Mutating a minibinder against an isochorismatase-like protein

The site on this target, an isochorismatase-like domain-containing protein from Paracoccaceae, poses a problem of mixed chemistry. Its loops and helical segments present proline and aromatic rings alongside acidic side chains and exposed backbone. A binder has to cover the nonpolar rings without leaving the neighbouring polar groups buried and unpaired.

Target sequence: MSTKPWLFLIDLQPAFSSAESPWFTPGTDALYARLRPLVAAFGERVLFSRFVPPEGPPEGSWAPYYADWPFALSAPAGLWALDEDWAGGRSIAAHTFGKWTPEAKGILGAAEEIVIGGVATECCVMNTVLAALDDARQVCLLSDGCAGSTAEAHDGAIALMGLRAPQIRFSTIDEALARA

Starting binder sequence: DEEVRELQELLLDIVEREAPEYDLGTLKRIAYQIWNRAMKELGYSVEDSDARWWEFAKELVRKYRRVRRRHARR

Predicted structure:
Amino acid sequence: MSTKPWLFLIDLQPAFSSAESPWFTPGTDALYARLRPLVAAFGERVLFSRFVPPEGPPEGSWAPYYADWPFALSAPAGLWALDEDWAGGRSIAAHTFGKWTPEAKGILGAAEEIVIGGVATECCVMNTVLAALDDARQVCLLSDGCAGSTAEAHDGAIALMGLRAPQIRFSTIDEALARA
Amino acid sequence: DEEVRELQELLLDIVEREAPEYDLGTLKRIAYQIWNRAMKELGYSVEDSDARWWEFAKELVRKYRRVRRRHARR
Repeated sequence: MSTKPWLFLIDLQPAFSSAESPWFTPGTDALYARLRPLVAAFGERVLFSRFVPPEGPPEGSWAPYYADWPFALSAPAGLWALDEDWAGGRSIAAHTFGKWTPEAKGILGAAEEIVIGGVATECCVMNTVLAALDDARQVCLLSDGCAGSTAEAHDGAIALMGLRAPQIRFSTIDEALARA
Repeated sequence: DEEVRELQELLLDIVEREAPEYDLGTLKRIAYQIWNRAMKELGYSVEDSDARWWEFAKELVRKYRRVRRRHARR
């Protein structure tokens, strides 16, 4: 089993990329354009995550959350597939913001470093990063490979995650391409 | 329905006013929260309200883009 780094891309789905979606994340068009060559270069060492709503009634603190966002419980299933750019990519799904799940860990295996990007920087990306760090994994966060719900939220999340150095380091997509 | 149309015009007016200063993500989230609350008060089911949102959202996005293009030319 290779210890080469893996690329883990968080929630690249129509729910966050479609301009009509209540959860639209600005900048996904430009982000996707930057990520395409990186995905190609990593080849089989790419994992995607998908946020999916619960099949039954939301439980606990999710109940008031979905009361604010009922569209997500009634949305067409296509909203939760990978965007067309990533069709056929290997993915895991979770009902939670964080995507550091047992299935993801099994797939990422012995990778020496997890290269992370995706959306939203301050939510699903950050929750995934912090969980991976607590699981003793080395993370490389793509500084130009994430998009947040706002510039302020994105910048704040980057700053907070940076406090976890040296468990986390930052890279541009171009630098990651050189190392793919 | 006249009341839904009035809600739609209110949201489009907000976009006309605020699009120069705020990105689409911010305005979309605010507009949906206003929409969701107002449609509930008008007695619409979640399902019917959300179906109507998806149609209206197309118009809201077009309005945002038009205002941004106008603003960029200044």

The binder has 74 residues and meets the target mainly through its second and third helices. All structures here are computed, and every change in binding is a model's estimate of the interface, with nothing measured. Each variant is built on the baseline, meaning the best design so far. Mutations always refer to the binder.

Variant 1. K28R changes a helix 2 lysine that hydrogen-bonds to the backbone of target A19 and lies against S21 and P22. Versus the baseline, K28R is predicted to bind far worse. The complex has no reliable placement, so new contacts cannot be read. Arginine keeps the charge, but its broad guanidinium group may fit this loop less comfortably than lysine's small amine.

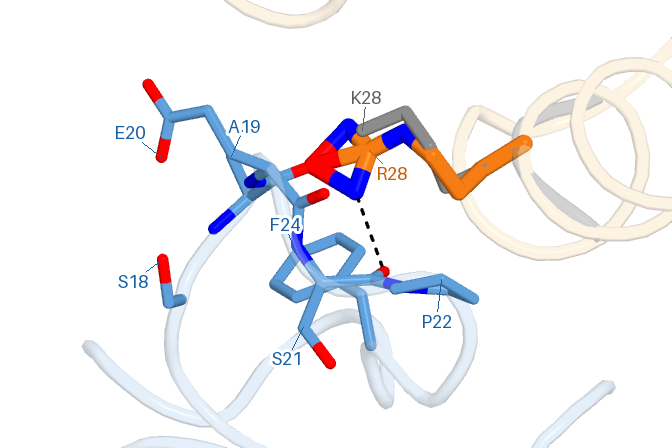
K28R beside target A19, E20, S21 and P22, with the old side chain gray, the new one orange and target residues blue. Each close-up shows one of several predicted models, with close polar atoms joined by dashes; some don't hold up in repeat predictions, and the text doesn't count them.

Variant 2. R29L/W53H alters both interface helices. Binder R29 hydrogen-bonds to the backbone of target F24 and rests on W69, while binder W53 bonds to the backbone of target E20 and covers P22. The pair seems to diminish predicted affinity sharply, and the docking becomes uncertain. Leucine has no side-chain donor and histidine offers a smaller ring, so either could be responsible.

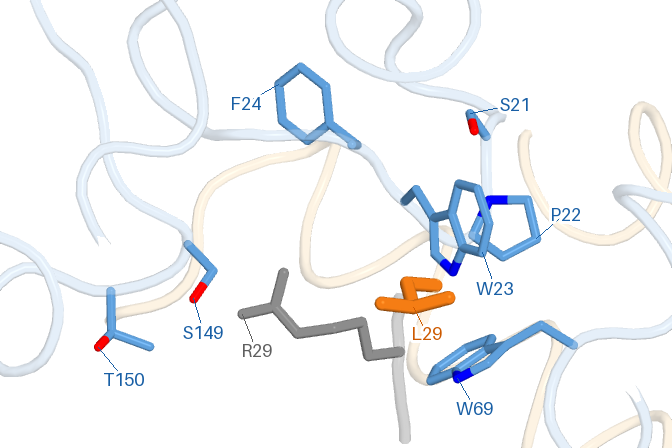
R29L, with the variant laid onto the earlier design's pose, near target W23, F24 and W69.

Variant 3. R65M replaces a helix 3 arginine that only grazes target A19. If R65M were made, binding would probably be compromised, according to the prediction. Methionine makes no persistent contact with the target. So small a contact change explains little, though losing positive charge near an acidic loop might matter.

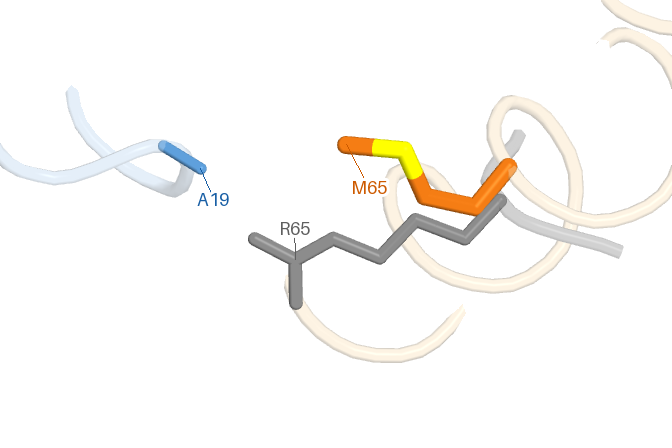
R65M and target A19.

Variant 4. Y32R/D50E/V61E changes three interface residues. Binder Y32 sits among target P22, W69, P70 and F71 and hydrogen-bonds to the F71 backbone. Binder D50 touches target F71 and bonds to S74, and binder V61 meets target A19 and E20. Under these mutations, computed binding is much worse, with no dependable pose. Arginine may suit the cluster of rings poorly, and E61 could repel target E20, but the effects cannot be separated.

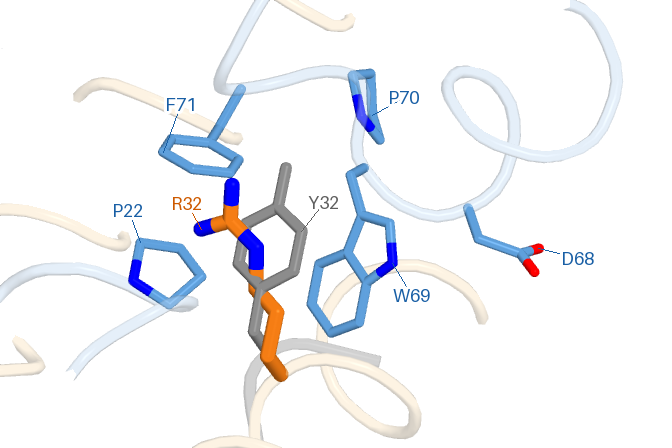
Y32R among target P22, W69, P70 and F71.

Variant 5. Y32R/V46L pairs the same tyrosine replacement with a larger side chain at binder V46, which leans on target P70. Scoring of the modelled complex places it far below the baseline, again without a trustworthy pose. Suspicion falls on the shared Y32R, although leucine could also crowd the proline.

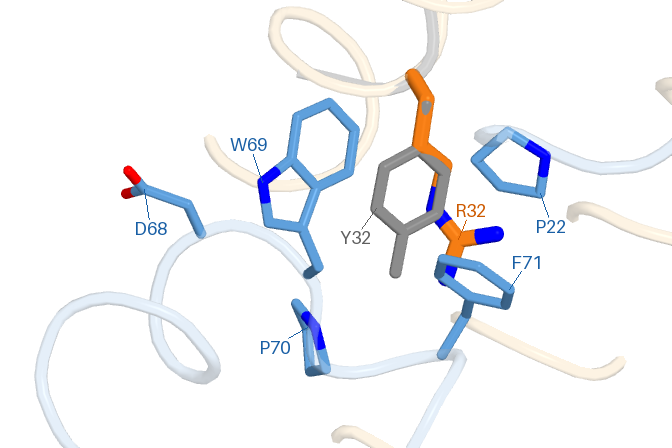
Y32R, with the variant laid onto the earlier design's pose, beside target P22, W69, P70 and F71.

Variant 6. N36L replaces a helix 2 asparagine lying against target P70. Versus the baseline, N36L is predicted to bind better. Leucine touches the same proline and may fit its ring better than asparagine does, though that does not establish a need for a nonpolar residue here. N36L is carried forward.

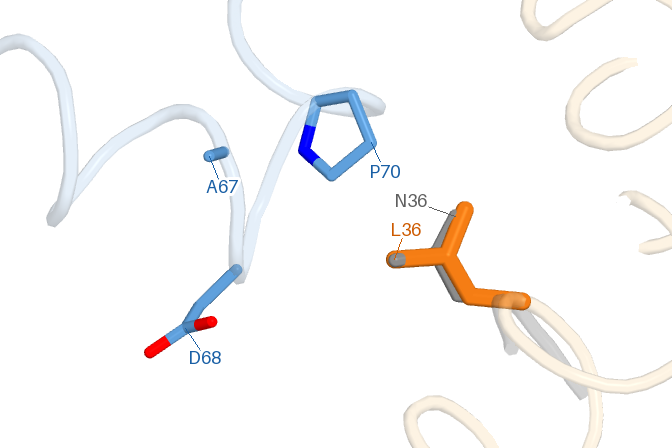
N36L near target A67, D68 and P70.

Variant 7. K40R/D50T/W54F starts from a binder K40 with no lasting target contact. Binder D50 touches target F71 and hydrogen-bonds to its backbone and to S74, while binder W54 spans target E20, S21, P22, F71 and L79. The combination seems to enhance predicted affinity. R40 brushes target A67, T50 rests against F71 and S74 without the hydrogen bonds, and F54 keeps the tryptophan's partners. Binder K58 also takes over from V61 against target E20. Removing a carboxylate beside an aromatic ring may ease burial, but no single mutation can be credited. All three join the baseline.

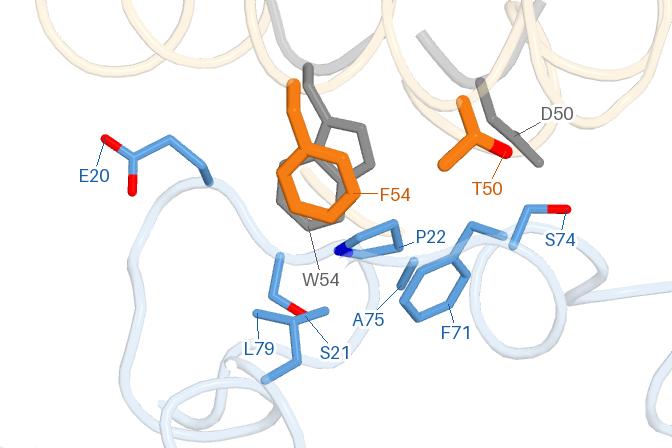
W54F and D50T with target E20, P22, F71, S74 and L79.

Variant 8. L10Y/L36R changes a helix 1 leucine that does not engage the target and the helix 2 leucine now touching target D68 and P70. If both were made, binding is expected to be improved. R36 keeps those contacts, forms a salt bridge with D68 and hydrogen-bonds to the backbones of A67 and D68, while Y10 stays off the interface. The new polar contacts are a plausible cause, though an indirect effect of Y10 remains possible. Both mutations are kept.

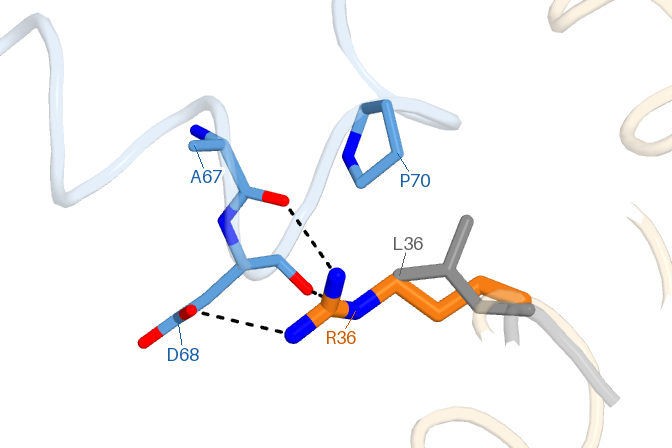
L36R with target A67, D68 and P70.

Variant 9. Q33Y/R36I/W53V replaces three hydrogen-bond donors. Binder Q33 bonds to the backbone of target D68, R36 holds the network around target A67, D68 and P70, and W53 bonds to the target E20 backbone while covering P22. Under this set, predicted binding is far worse, and the binder finds no convincing position. Isoleucine and valine cannot supply those bonds, and valine covers much less surface than tryptophan, so several losses may add up.

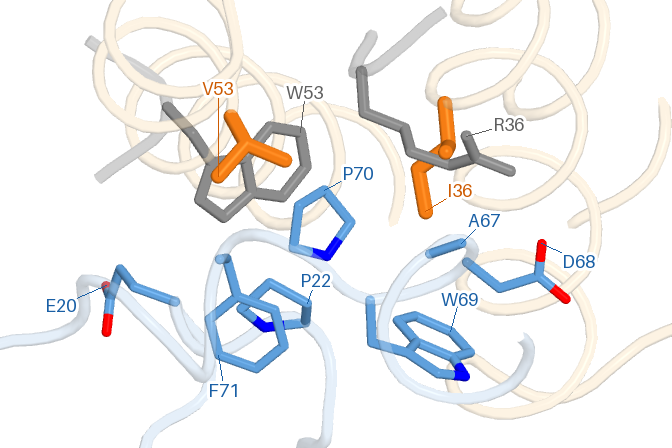
R36I and W53V near target E20, P22, A67, D68 and P70.

Variant 10. Q33Y alone replaces the glutamine bonded to the backbone of target D68. Scoring of Q33Y puts its predicted binding below the baseline. The tyrosine makes no stable target contact, probably because its rigid ring cannot put a donor where glutamine does. The drop is smaller than in variant 9, suggesting that R36I, W53V or both add to the damage there.

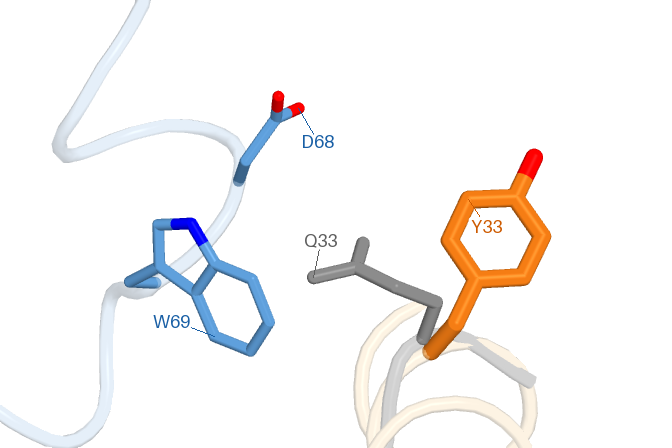
Q33Y beside target D68 and W69.

Variant 11. I14E/K28R combines a change at a helix 1 isoleucine outside the interface with another at K28, which still bonds to the target A19 backbone and touches S21 and P22. Versus the baseline, the pair is computed to bind worse. E14 stays clear of the target, while R28 bonds to the backbones of A19 and S21 and contacts E20, S21 and P22. These extra contacts do not explain the decline. I14E might disturb the binder's own fold, but variant 1 also argues against arginine at 28.

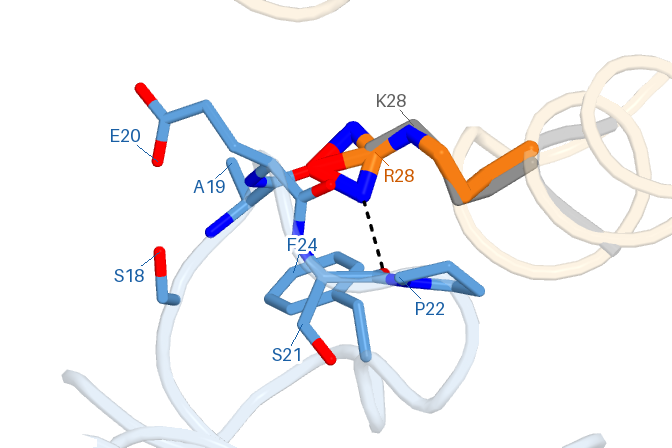
K28R along target A19, E20, S21 and P22.

Variant 12. D23N/K28M/R36D changes three charges. Binder D23, in a loop, only skims target P26 and S149. K28 holds the target loop from A19 to P22, and R36 makes the salt bridge and backbone bonds around target D68. The trio seems to enhance modelled affinity. N23 settles against target P26 and hydrogen-bonds to the S149 backbone, M28 lies against E20, and D36 retains only P70. Elsewhere, binder R29 gains a bond to the target W23 backbone, R40 gains one to the A67 backbone, and V61 returns to E20. Asparagine offers a donor that aspartate lacks, and the added backbone bonds may outweigh those lost, though individual contributions are unknown. All three are carried forward.

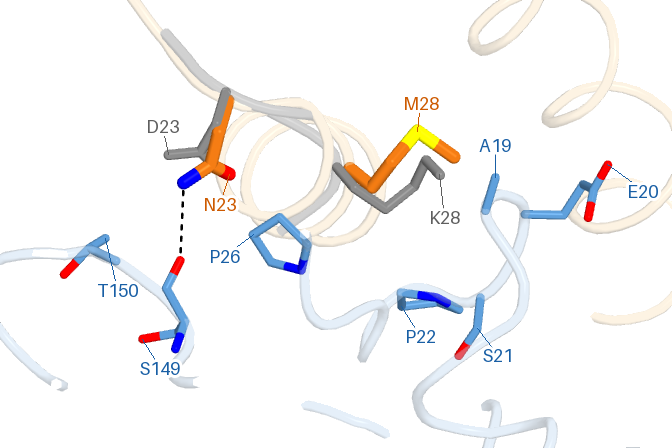
K28M and D23N with target A19, E20, P26 and S149.

Variant 13. D36Q replaces the aspartate touching target P70 with a longer, neutral amide. If D36Q were made, predicted binding would be essentially untouched. Q36 keeps P70 and bonds to the backbone of target D68, which also gains a contact from binder Q33 and a salt bridge from R37. The added contacts bring no clear benefit, perhaps because polar groups at this edge do about as well with water. The baseline keeps D36.

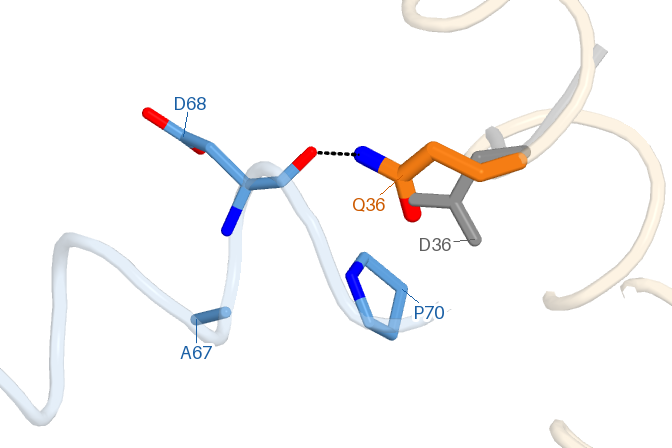
D36Q near target A67, D68 and P70.

Variant 14. N23V/Y32K/E47P alters binder N23, which meets target P26 and the S149 backbone, Y32 in the target's ring cluster, and E47, which scarcely reaches target S74. Under these mutations, binding is predicted to be much worse, and no credible pose emerges. Valine removes a donor, lysine puts charge among the rings, and proline may distort helix 3. Any of these could contribute.

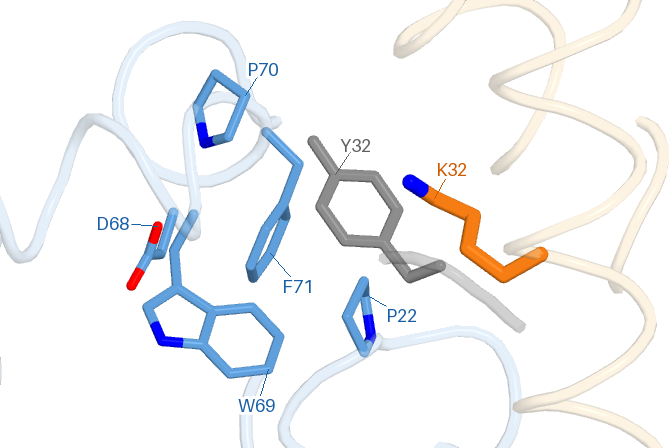
Y32K among target P22, W69, P70 and F71.

Variant 15. R29Q/Y32R/D36K changes three helix 2 residues. Binder R29 bonds to the backbones of target W23 and F24 and lies against W23 and W69, Y32 fills the ring cluster, and D36 touches target P70. Scoring of the computed complex places it far below the baseline, with the binding geometry unresolved. Since position 36 has already accommodated a positive charge, the changes at 29 and 32 are the likelier causes.

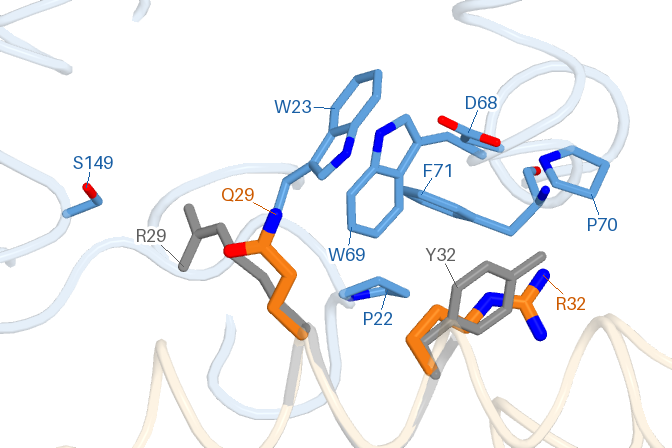
R29Q and Y32R, with the variant laid onto the earlier design's pose, near target W23, W69, P70 and F71.

Variant 16. N23D/Y32M/R40H replaces three residues bonded to the target backbone: binder N23 at S149, Y32 at F71 and R40 at A67. Versus the baseline, the variant is predicted to bind far worse. D23 and H40 disengage, and M32 touches only target P22 and F71. Binder R29 also loses its hold on target W23 and F24, although F54 picks up P76. Nonpolar character alone may be insufficient at 32, since methionine lacks both ring and hydroxyl, but the other losses confound that reading.

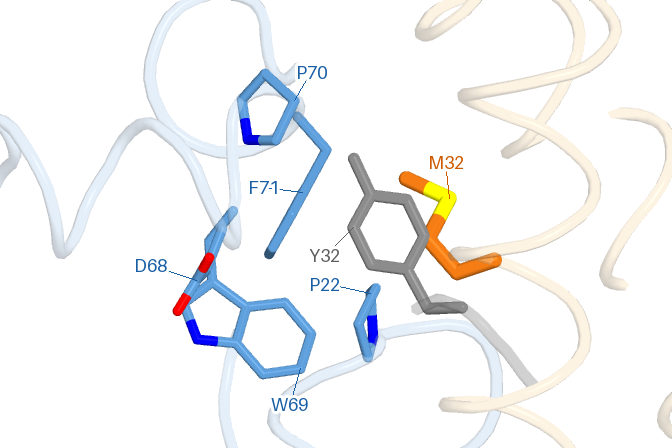
Y32M with target P22, W69, P70 and F71.

Variant 17. L24I/R29K/Y32K changes binder L24, which touches target A19 and F24, together with R29 at the target W23 and F24 backbones and Y32 in the ring cluster. The set seems to diminish predicted affinity greatly. I24 keeps only A19, K29 comes away from the target, and K32 makes just glancing contact with P22 and F71. Binder N23 and Q33 lose their backbone bonds as well, while M28 gains target A19 and F54 gains P76. Lysine probably cannot reproduce arginine's spread of donors or tyrosine's flat surface, though no mutation is isolated.

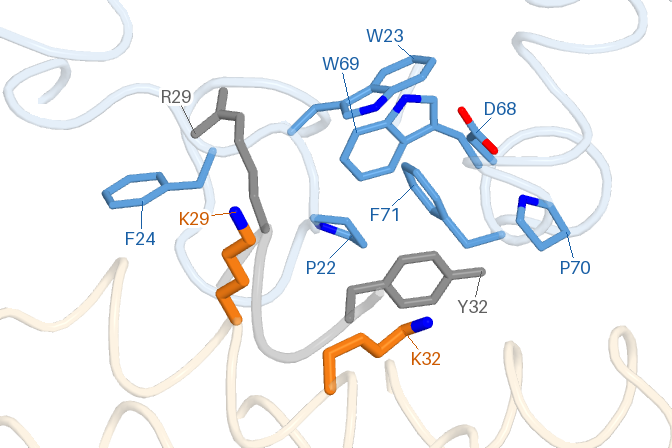
Y32K and R29K near target W23, F24, W69, P70 and F71.

The best design overall is variant 12, which differs from the start by L10Y/D23N/K28M/N36D/K40R/D50T/W54F. It is predicted to bind far better than the starting binder, through a confidently modelled interface.

Final binder sequence: DEEVRELQEYLLDIVEREAPEYNLGTLMRIAYQIWDRAMRELGYSVEDSTARWFEFAKELVRKYRRVRRRHARR

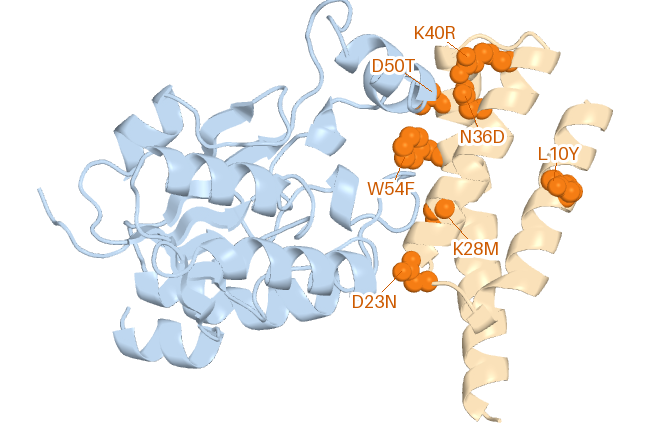
The whole final complex, with the target pale blue, the binder pale orange and side chains that differ from the start shown as orange spheres.

For this target, the predictions favor an aromatic core. Binder Y32 lies among target P22, W69, P70 and F71, W53 covers P22 and bonds to the E20 backbone, and F54 reaches F71 and L79. Every variant replacing Y32 or W53 fares much worse, although always alongside other mutations. Smaller nonpolar side chains at binder 24, 46, 57 and 61 complete the surface, with a neutral threonine at 50.

Around that core, the predictions favor donors that reach the target backbone: binder N23 to S149, R29 to W23 and F24, Q33 to D68, and R40 to A67. Position 36 is permissive, staying against target P70 as leucine, arginine, aspartate or glutamine, and the best design needs no positive charge at 28. The changes to avoid are a charged or non-aromatic residue at 32, a smaller one at 53, loss of arginine at 29, arginine at 28, tyrosine at 33 and methionine at 65. Added hydrogen bonds or salt bridges at the rim do not by themselves ensure better predicted binding.